Substitutions in a nanobody designed against a Thiobacillus DUF3077 protein

Target, a DUF3077 domain-containing protein from unclassified Thiobacillus (possibly a single domain): MAESNSTQHQSNDRTINFAAPAGPFYRLHDDVTIADIHDQLGARIAQLHAMLCMVTGEGIESFSSWSTEVQGDYLWTCSMMAAECKELMNHV

Starting nanobody, numbered sequentially rather than by an antibody scheme: QVQLQESGGGLVQPGGSLRLSCAASGRLDGLYLNSWFRQAPGKEREFVATAILGFGLTFYADSVQGRFTVSRDNAKNTVYLQMNSLKPEDTAVYYCAITQPTDYGYPIMYWGQGTQVTVSS

Modelled complex:
């Protein structure tokens, strides 16, 4: 019998809430392990880095040409990814 | 190394439609931006649309919102710009661009050579 849940080092709260009051949240499925959470954290950090990288250096010209609303939505997306990373850190 | 080729430009009457293609050659993995810009004679290059490949998010300039749509054929490494309800002020050379992240915190940008769109009666 697989006993994967016995190897998790998680908080008692299985909710990942990272953008109160207006942002997204989700609940970890019972089968999710600490290794799975660590993998998700790594993927989100890589995605956040890519998003920020793409609007620096020569990419800043492209970003500067976007409307204020588009710039805001892009940075909001990055902010939510960072907030998710901070919350996932509490569960590894 | 990525190379981009735009196609699909031409002459069209006001109210008409065109579909531009941006075909990419080379390796494109992970998250990157695929953008459209345009430049009319005597004007600065202006943003038209950006898609975040890997996320499925697309942003449009206010002037084209609701009239232009970006779509993608992943099998062909091709992004399309569907332009509907065209106006004379949409006349410009349209450029495709890709912004690719690097490990060093700055991107690499690739540009196509452009395709002419002319909206005239």
């Amino acid at each position: 019998m697989a006993e994967s849940n016995s190897t998790q080092h998680q908080s008692n709260d299985r909710t990942i809430n990272f953008a109160a009051p207006a942002g997204p949240f989700y609940r970890l499925h019972d089968d999710v392990t600490i290794a799975d959470i660590h993998d998700q954290l790594g993927a989100r950090i890589a995605q956040l880095h890519a998003m920020l990288c793409m609007v620096t250096g020569e990419g800043i010209e492209s970003f500067s040409s976007w409307s204020t609303e588009v710039q805001g939505d892009y940075l909001w997306t990055c902010s939510m990814m960072a907030a998710e990373c901070k919350e996932l850190m509490n569960h590894v | 190394q990525v190379q981009l080729q735009e196609s699909g430009g031409g002459l069209v009457q006001p109210g008409g439609s065109l579909r531009l293609s941006c075909a990419a050659s080379g390796r494109l993995d992970g998250l990157y931006l695929n953008s459209w810009f345009r430049q009319a004679p005597g004007k600065e290059r202006e943003f038209v649309a950006t898609a975040i490949l890997g996320f499925g998010l697309t942003f449009y300039a206010d002037s084209v919102q609701g009239r232009f749509t970006v779509s993608r054929d992943n099998a062909k490494n091709t992004v399309y710009l569907q332009m509907n309800s065209l106006k004379p002020e949409d006349t410009a050379v349209y450029y495709c661009a890709i912004t690719q992240p690097t490990d060093y915190g700055y991107p690499i940008m690739y540009w196509g050579q452009g395709t002419q769109v002319t909206v005239s009666s």

All structures and binding effects here are computational predictions, with no experimental measurement behind them.

1. The first mutant is L31->V/T102->E/G105->I. In the starting design, our initial reference, CDR1 residue L31 rests on target A50, M51 and M54. In CDR3, T102 grazes target H49 and C53, and the G105 backbone hydrogen-bonds to target T56. The mutant ranks worse and has no reliable docked structure. Branched isoleucine may restrict a loop that needs glycine's flexibility, but any of the three could be responsible.

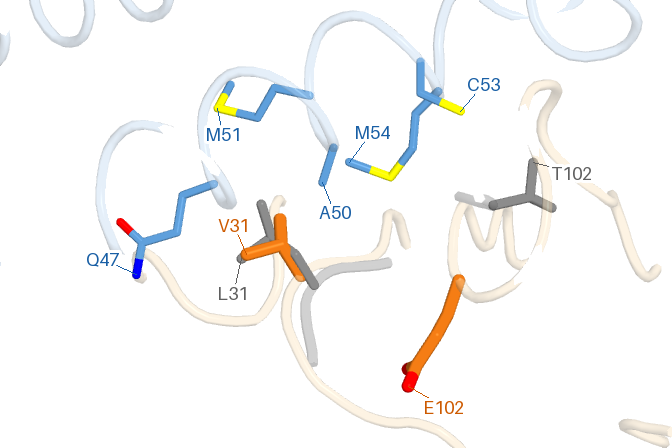
L31->V and T102->E near target A50, M51, C53 and M54, with old side chains gray, new ones orange and target residues blue. Throughout, dashed lines are the polar contacts of just the one model drawn; the discussion ignores those that don't recur across predictions.

2. L33->I/M109->V changes a CDR1 leucine lying against target M54 and W66, and a CDR3 methionine touching target E58. The ranking is about the same, so the reference stays. Both replacements keep those contacts, and I33 adds target Y74. These positions seem to tolerate similar hydrophobic side chains.

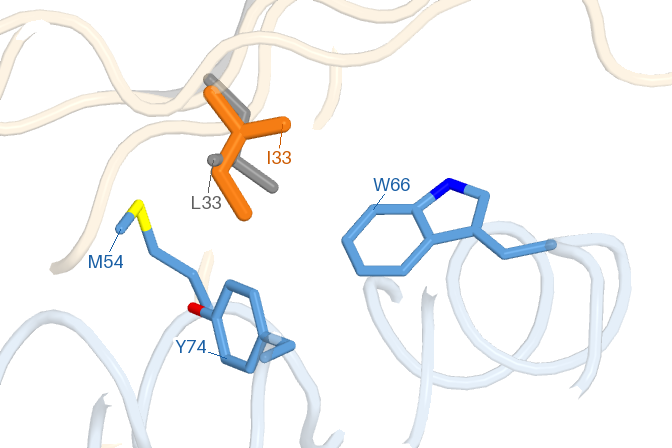
L33->I with target M54, W66 and Y74.

3. L31->K/F59->L/P101->L alters all three CDRs. Binder L31 contacts target A50, M51 and M54, F59 covers target V70 and D73, and P101 sits on target A50, C53 and M54. This mutant underperforms in silico, and its placement is uncertain. A charge beside a nonpolar patch, a lost aromatic ring and a loosened CDR3 are all plausible causes.

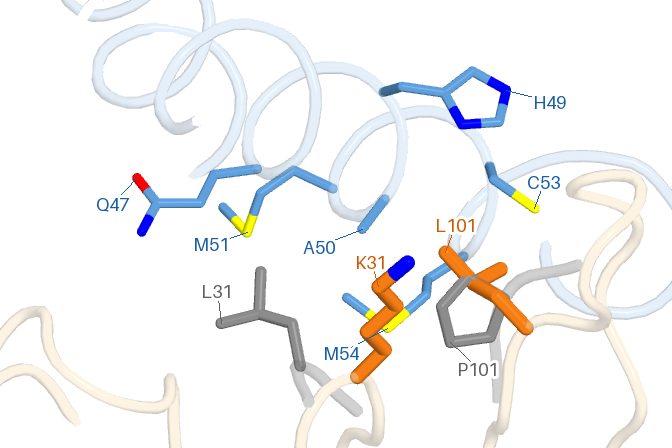
P101->L and L31->K, overlaid on the reference pose, near target A50, M51, C53 and M54.

4. In S35->K/Y106->L, the CDR1 serine has no steady target contact, and the CDR3 tyrosine only brushes target C53 and T56. Binding is predicted to be worse, with no dependable pose. The old contacts do not explain this, although a long, charged lysine may fit poorly where serine sat.

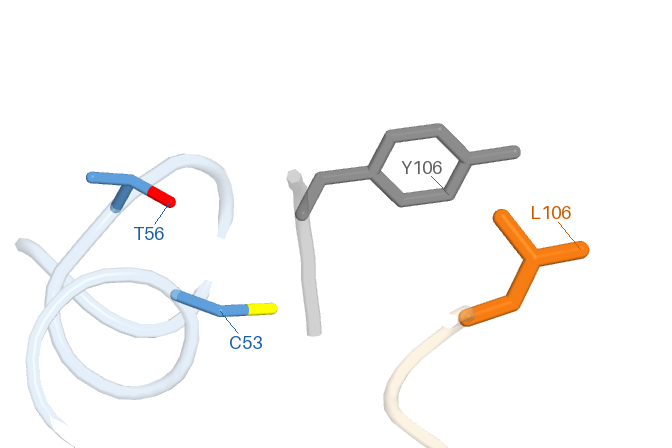
Y106->L, overlaid on the reference pose, beside target C53 and T56.

5. P107->G replaces a CDR3 proline nestled against target C53, M54 and T56. The mutant ranks far better and becomes the reference. G107 forms backbone-to-backbone hydrogen bonds with target C53, T56 and E58. Nearby, binder I108 meets target E58, while M109 gains a backbone hydrogen bond to E58 and touches target G59. Proline is rigid and has no amide hydrogen to donate, so removing it probably lets CDR3 pair with the target's backbone.

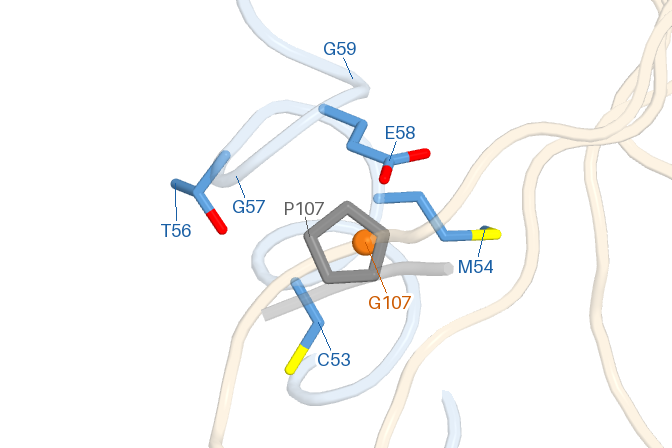
P107->G with target C53, M54, T56 and E58.

6. Next comes F55->M/Y106->K. Binder F55, in CDR2, spans target Q47, M51 and M81, while Y106 now lies along target T56 and G57. The pair outperforms the reference in silico and is carried forward. Of those contacts, M55 keeps only M81 and K106 only G57, and binder I108 loses its hold on target E58. These reduced contacts do not explain the gain, and neither substitution can be credited alone.

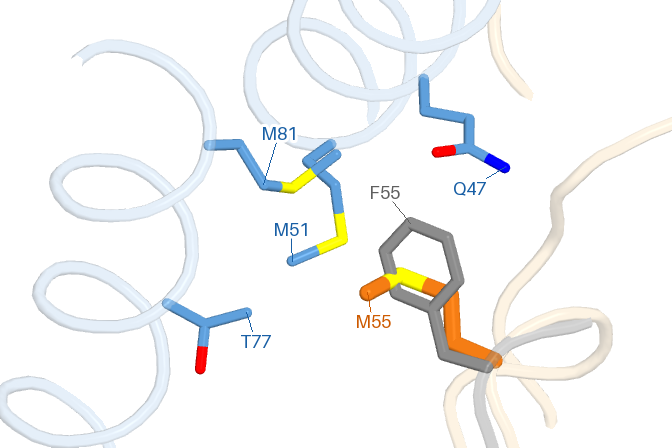
F55->M with target Q47, M51, T77 and M81.

7. G54->S/Y104->D changes one residue in CDR2 and one in CDR3, neither in steady contact with the target. The mutant is predicted to bind better and takes over as the reference. The new residues also make no steady contact, but others shift. Binder I52 trades target Y74 for M54, L57 reaches target M51 and T77, and L31 leaves target M51. The benefit is probably indirect, perhaps through loop shape.

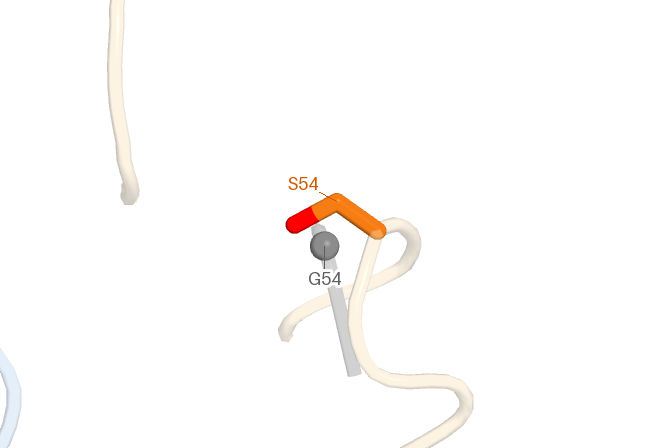
The binder's G54->S substitution, with no target residue close enough to draw.

8. In L31->H/I108->N, the leucine now contacts target Q47 and A50, and the isoleucine skims target E58. The predicted binding is essentially unchanged, and the reference stands. Both new residues keep those contacts. Binder I52 regains target Y74, while F47 loses target S65 and M109 loses its packing against target E58 and G59. Positions 31 and 108 apparently accept polar side chains.

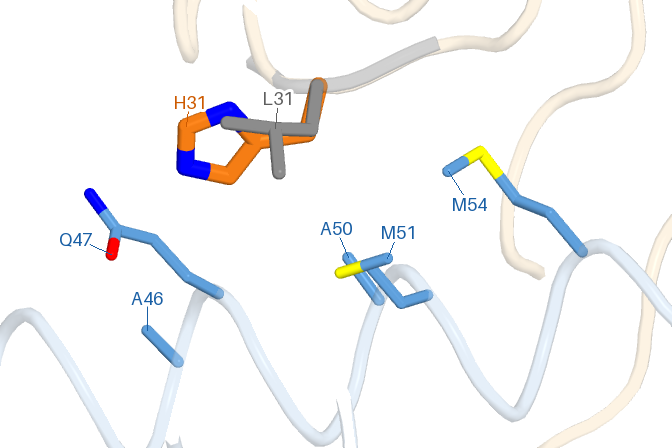
L31->H near target Q47, A50 and M51.

9. L31->Y/T50->S again changes the leucine on target Q47 and A50, along with a CDR2 threonine against target W66. It ranks level with the reference and is not kept. Y31 adds target A46 and a hydrogen bond to Q47, S50 still meets W66, and binder F47 loses target S65. An added hydrogen bond need not help, perhaps because water already satisfies such polar groups.

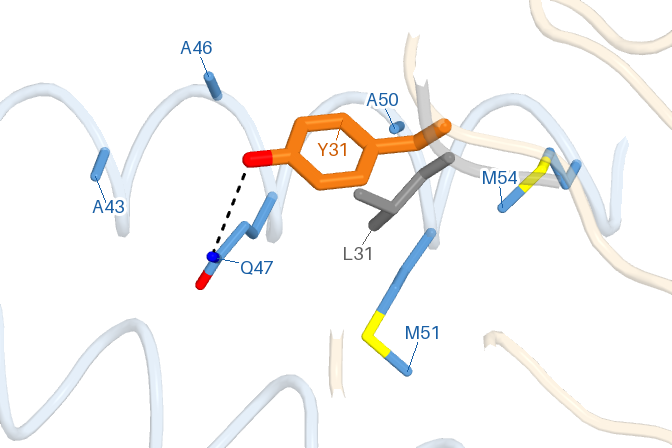
Binder L31->Y beside target A46, Q47 and A50.

10. Y32->S/G107->A replaces a CDR1 tyrosine that just reaches target M54, and the glycine bonded to the target C53, T56 and E58 backbone. The mutant performs much like the reference in silico, so nothing is adopted. S32 remains peripheral. A107 keeps only the E58 bond but leans on target M54. Binder G105 hydrogen-bonds to target T56, K106 touches T56, and I108 touches target E58. The loop seems to accommodate a methyl group by redistributing its contacts.

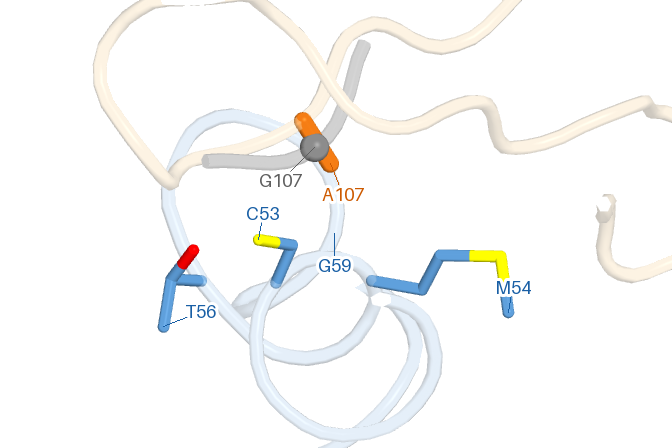
G107->A with target C53, M54, T56 and G59.

11. T50->D/P101->R/G105->K introduces three charges. Binder T50 touches target W66, P101 rests on target A50, C53 and M54, and G105 lightly contacts target H49, C53 and T56. The mutant ranks far worse and cannot be placed with confidence. Burying charges against largely nonpolar surface is a likely cost, though their separate effects are unknown.

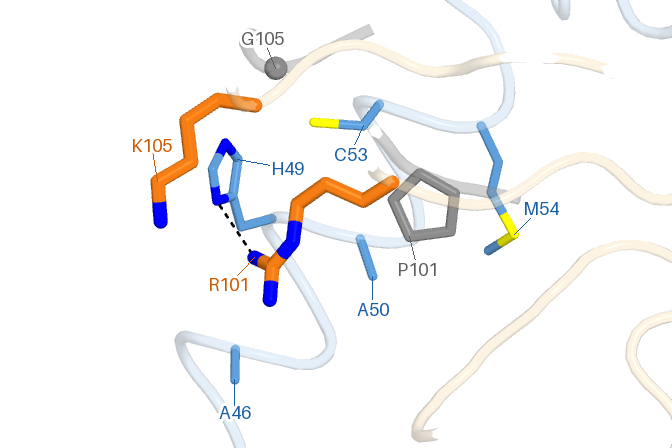
P101->R and G105->K near target H49, A50, C53 and M54.

12. Q100->N/G107->A pairs a CDR3 glutamine at the fringe of target M54 with the glycine bonded to target C53, T56 and E58. The ranking hardly moves, and the reference is retained. N100 has no steady contact, and binder M55 loses a contact it had regained with target M51. A107 and its neighbors rearrange as in mutant 10, supporting the idea that alanine fits here.

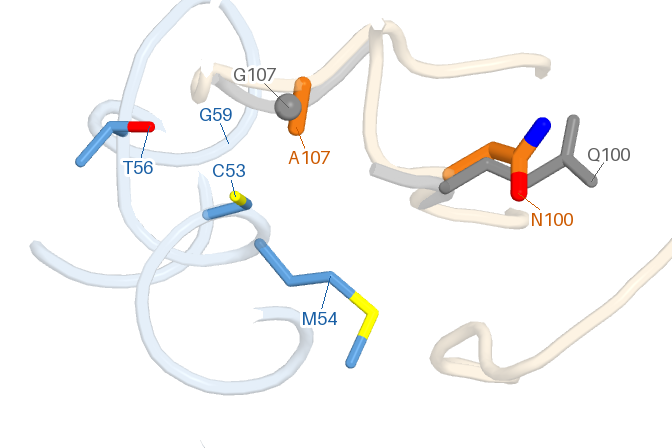
G107->A and Q100->N near target C53, M54 and T56.

13. F59->E replaces the CDR2 ring that now covers target V70, D73 and Y74. On its own, this substitution is predicted to weaken binding. E59 keeps V70 and D73 but loses Y74, and its negative charge sits close to that of D73. Repulsion and lost aromatic packing probably both contribute.

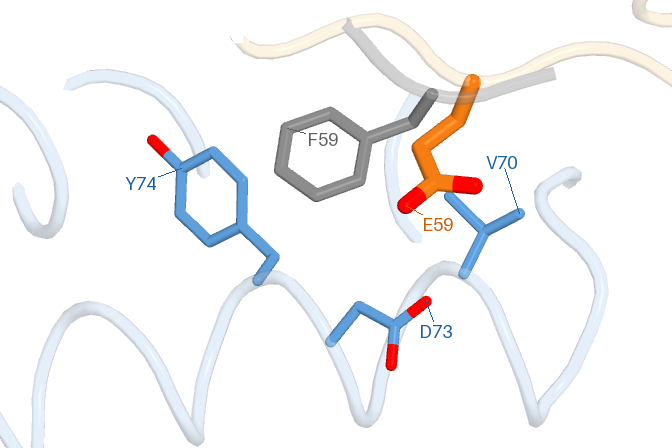
F59->E with target V70, D73 and Y74.

14. L33->Y/G107->H changes the leucine against target M54 and W66, and the glycine paired with target C53, T56 and E58. It underperforms by a wide margin in silico, leaving no trustworthy pose. Either ring may be too bulky for its site, since the smaller I33 and A107 were tolerated.

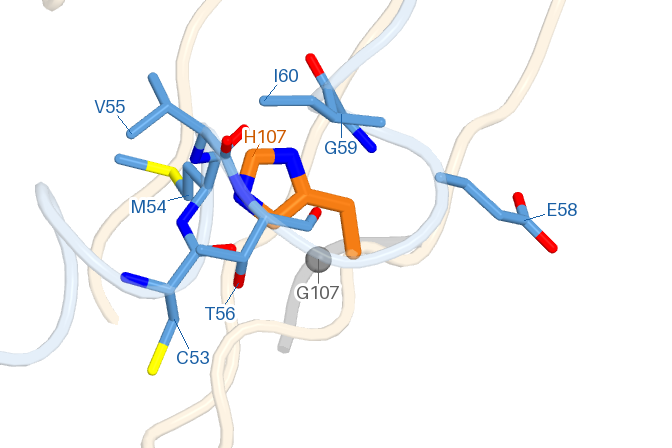
G107->H, overlaid on the reference pose, near target C53, M54, T56 and E58.

15. In L31->Y/F59->W/M109->L, binder L31 contacts target Q47 and A50, and F59 covers target V70, D73 and Y74. M109 touches target E58, G59 and S62, with a backbone hydrogen bond to E58. The mutant ranks better and becomes the reference. Y31 keeps both contacts, W59 keeps V70 and Y74, and L109 retains the hydrogen bond while trading G59 for target E61. Binder L33 gains target Y74, S35 hydrogen-bonds to target S62, and F37 reaches target S65. Binder F47 loses S65, and L57 loses target T77. Y31 brought no gain in mutant 9, so W59 or L109 may matter more, but neither is isolated.

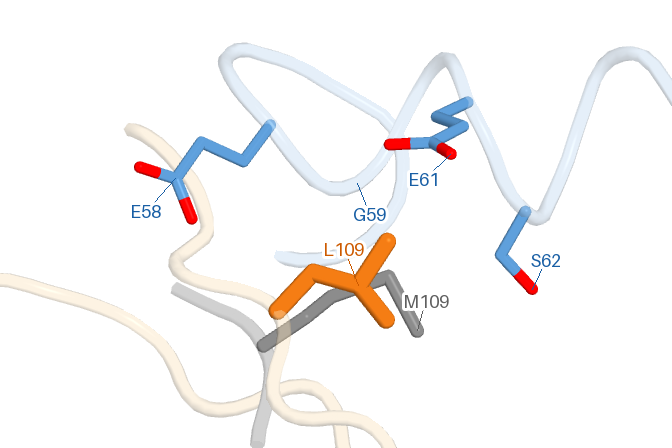
M109->L with target E58, G59, E61 and S62.

16. I108->N changes only the CDR3 isoleucine that grazes target E58. The mutant ties with the reference in silico and is not adopted. N108 makes the same faint contact, suggesting that this side chain contributes little.

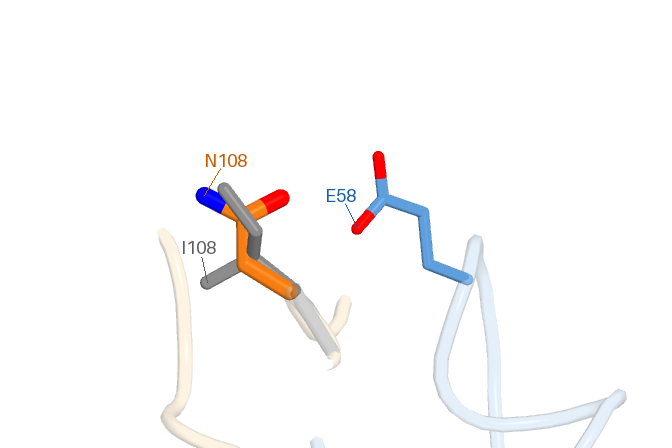
I108->N beside target E58.

The best design is mutant 15, which carries L31->Y/G54->S/F55->M/F59->W/Y104->D/Y106->K/P107->G/M109->L. It ranks far better than the start, and its interface is predicted with confidence.

Final sequence: QVQLQESGGGLVQPGGSLRLSCAASGRLDGYYLNSWFRQAPGKEREFVATAILSMGLTWYADSVQGRFTVSRDNAKNTVYLQMNSLKPEDTAVYYCAITQPTDDGKGILYWGQGTQVTVSS

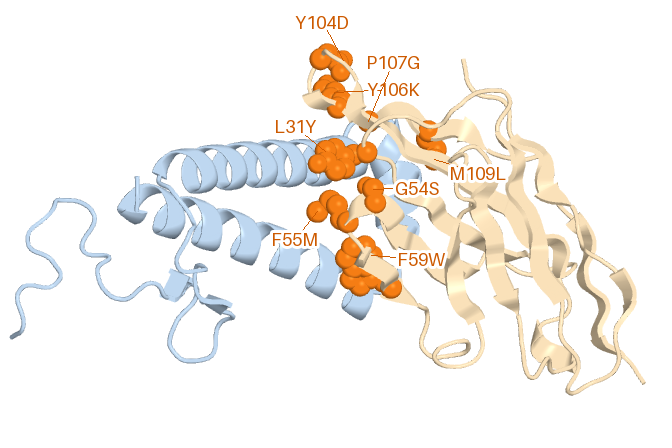
The final complex, with the target pale blue, the binder pale orange and side chains that differ from the start as orange spheres.

The predictions favor a binder that pairs its CDR3 backbone with target C53, T56 and E58 while covering the nonpolar helical surface. The clearest preference is for glycine or alanine over proline at binder position 107. Binder L109 adds a backbone bond to target E58, and framework R45 forms a salt bridge with target E61.

On the nonpolar surface, binder P101 covers target A50, C53 and M54, and leucine or isoleucine at 33 fits against target M54 and W66. Binder F37, F47 and a small residue at 50 also meet W66, while I52, M55 and L57 gather around target M51. Binder position 59 favors an aromatic ring over target V70 and Y74, whereas 31 and 108 are permissive.

Avoid a negative charge at binder 59, next to target D73. Bulky rings at binder 33 or 107, charges at 35, 50, 101 or 105, and other replacements of P101 or G105 also look risky, although that evidence comes only from combined substitutions.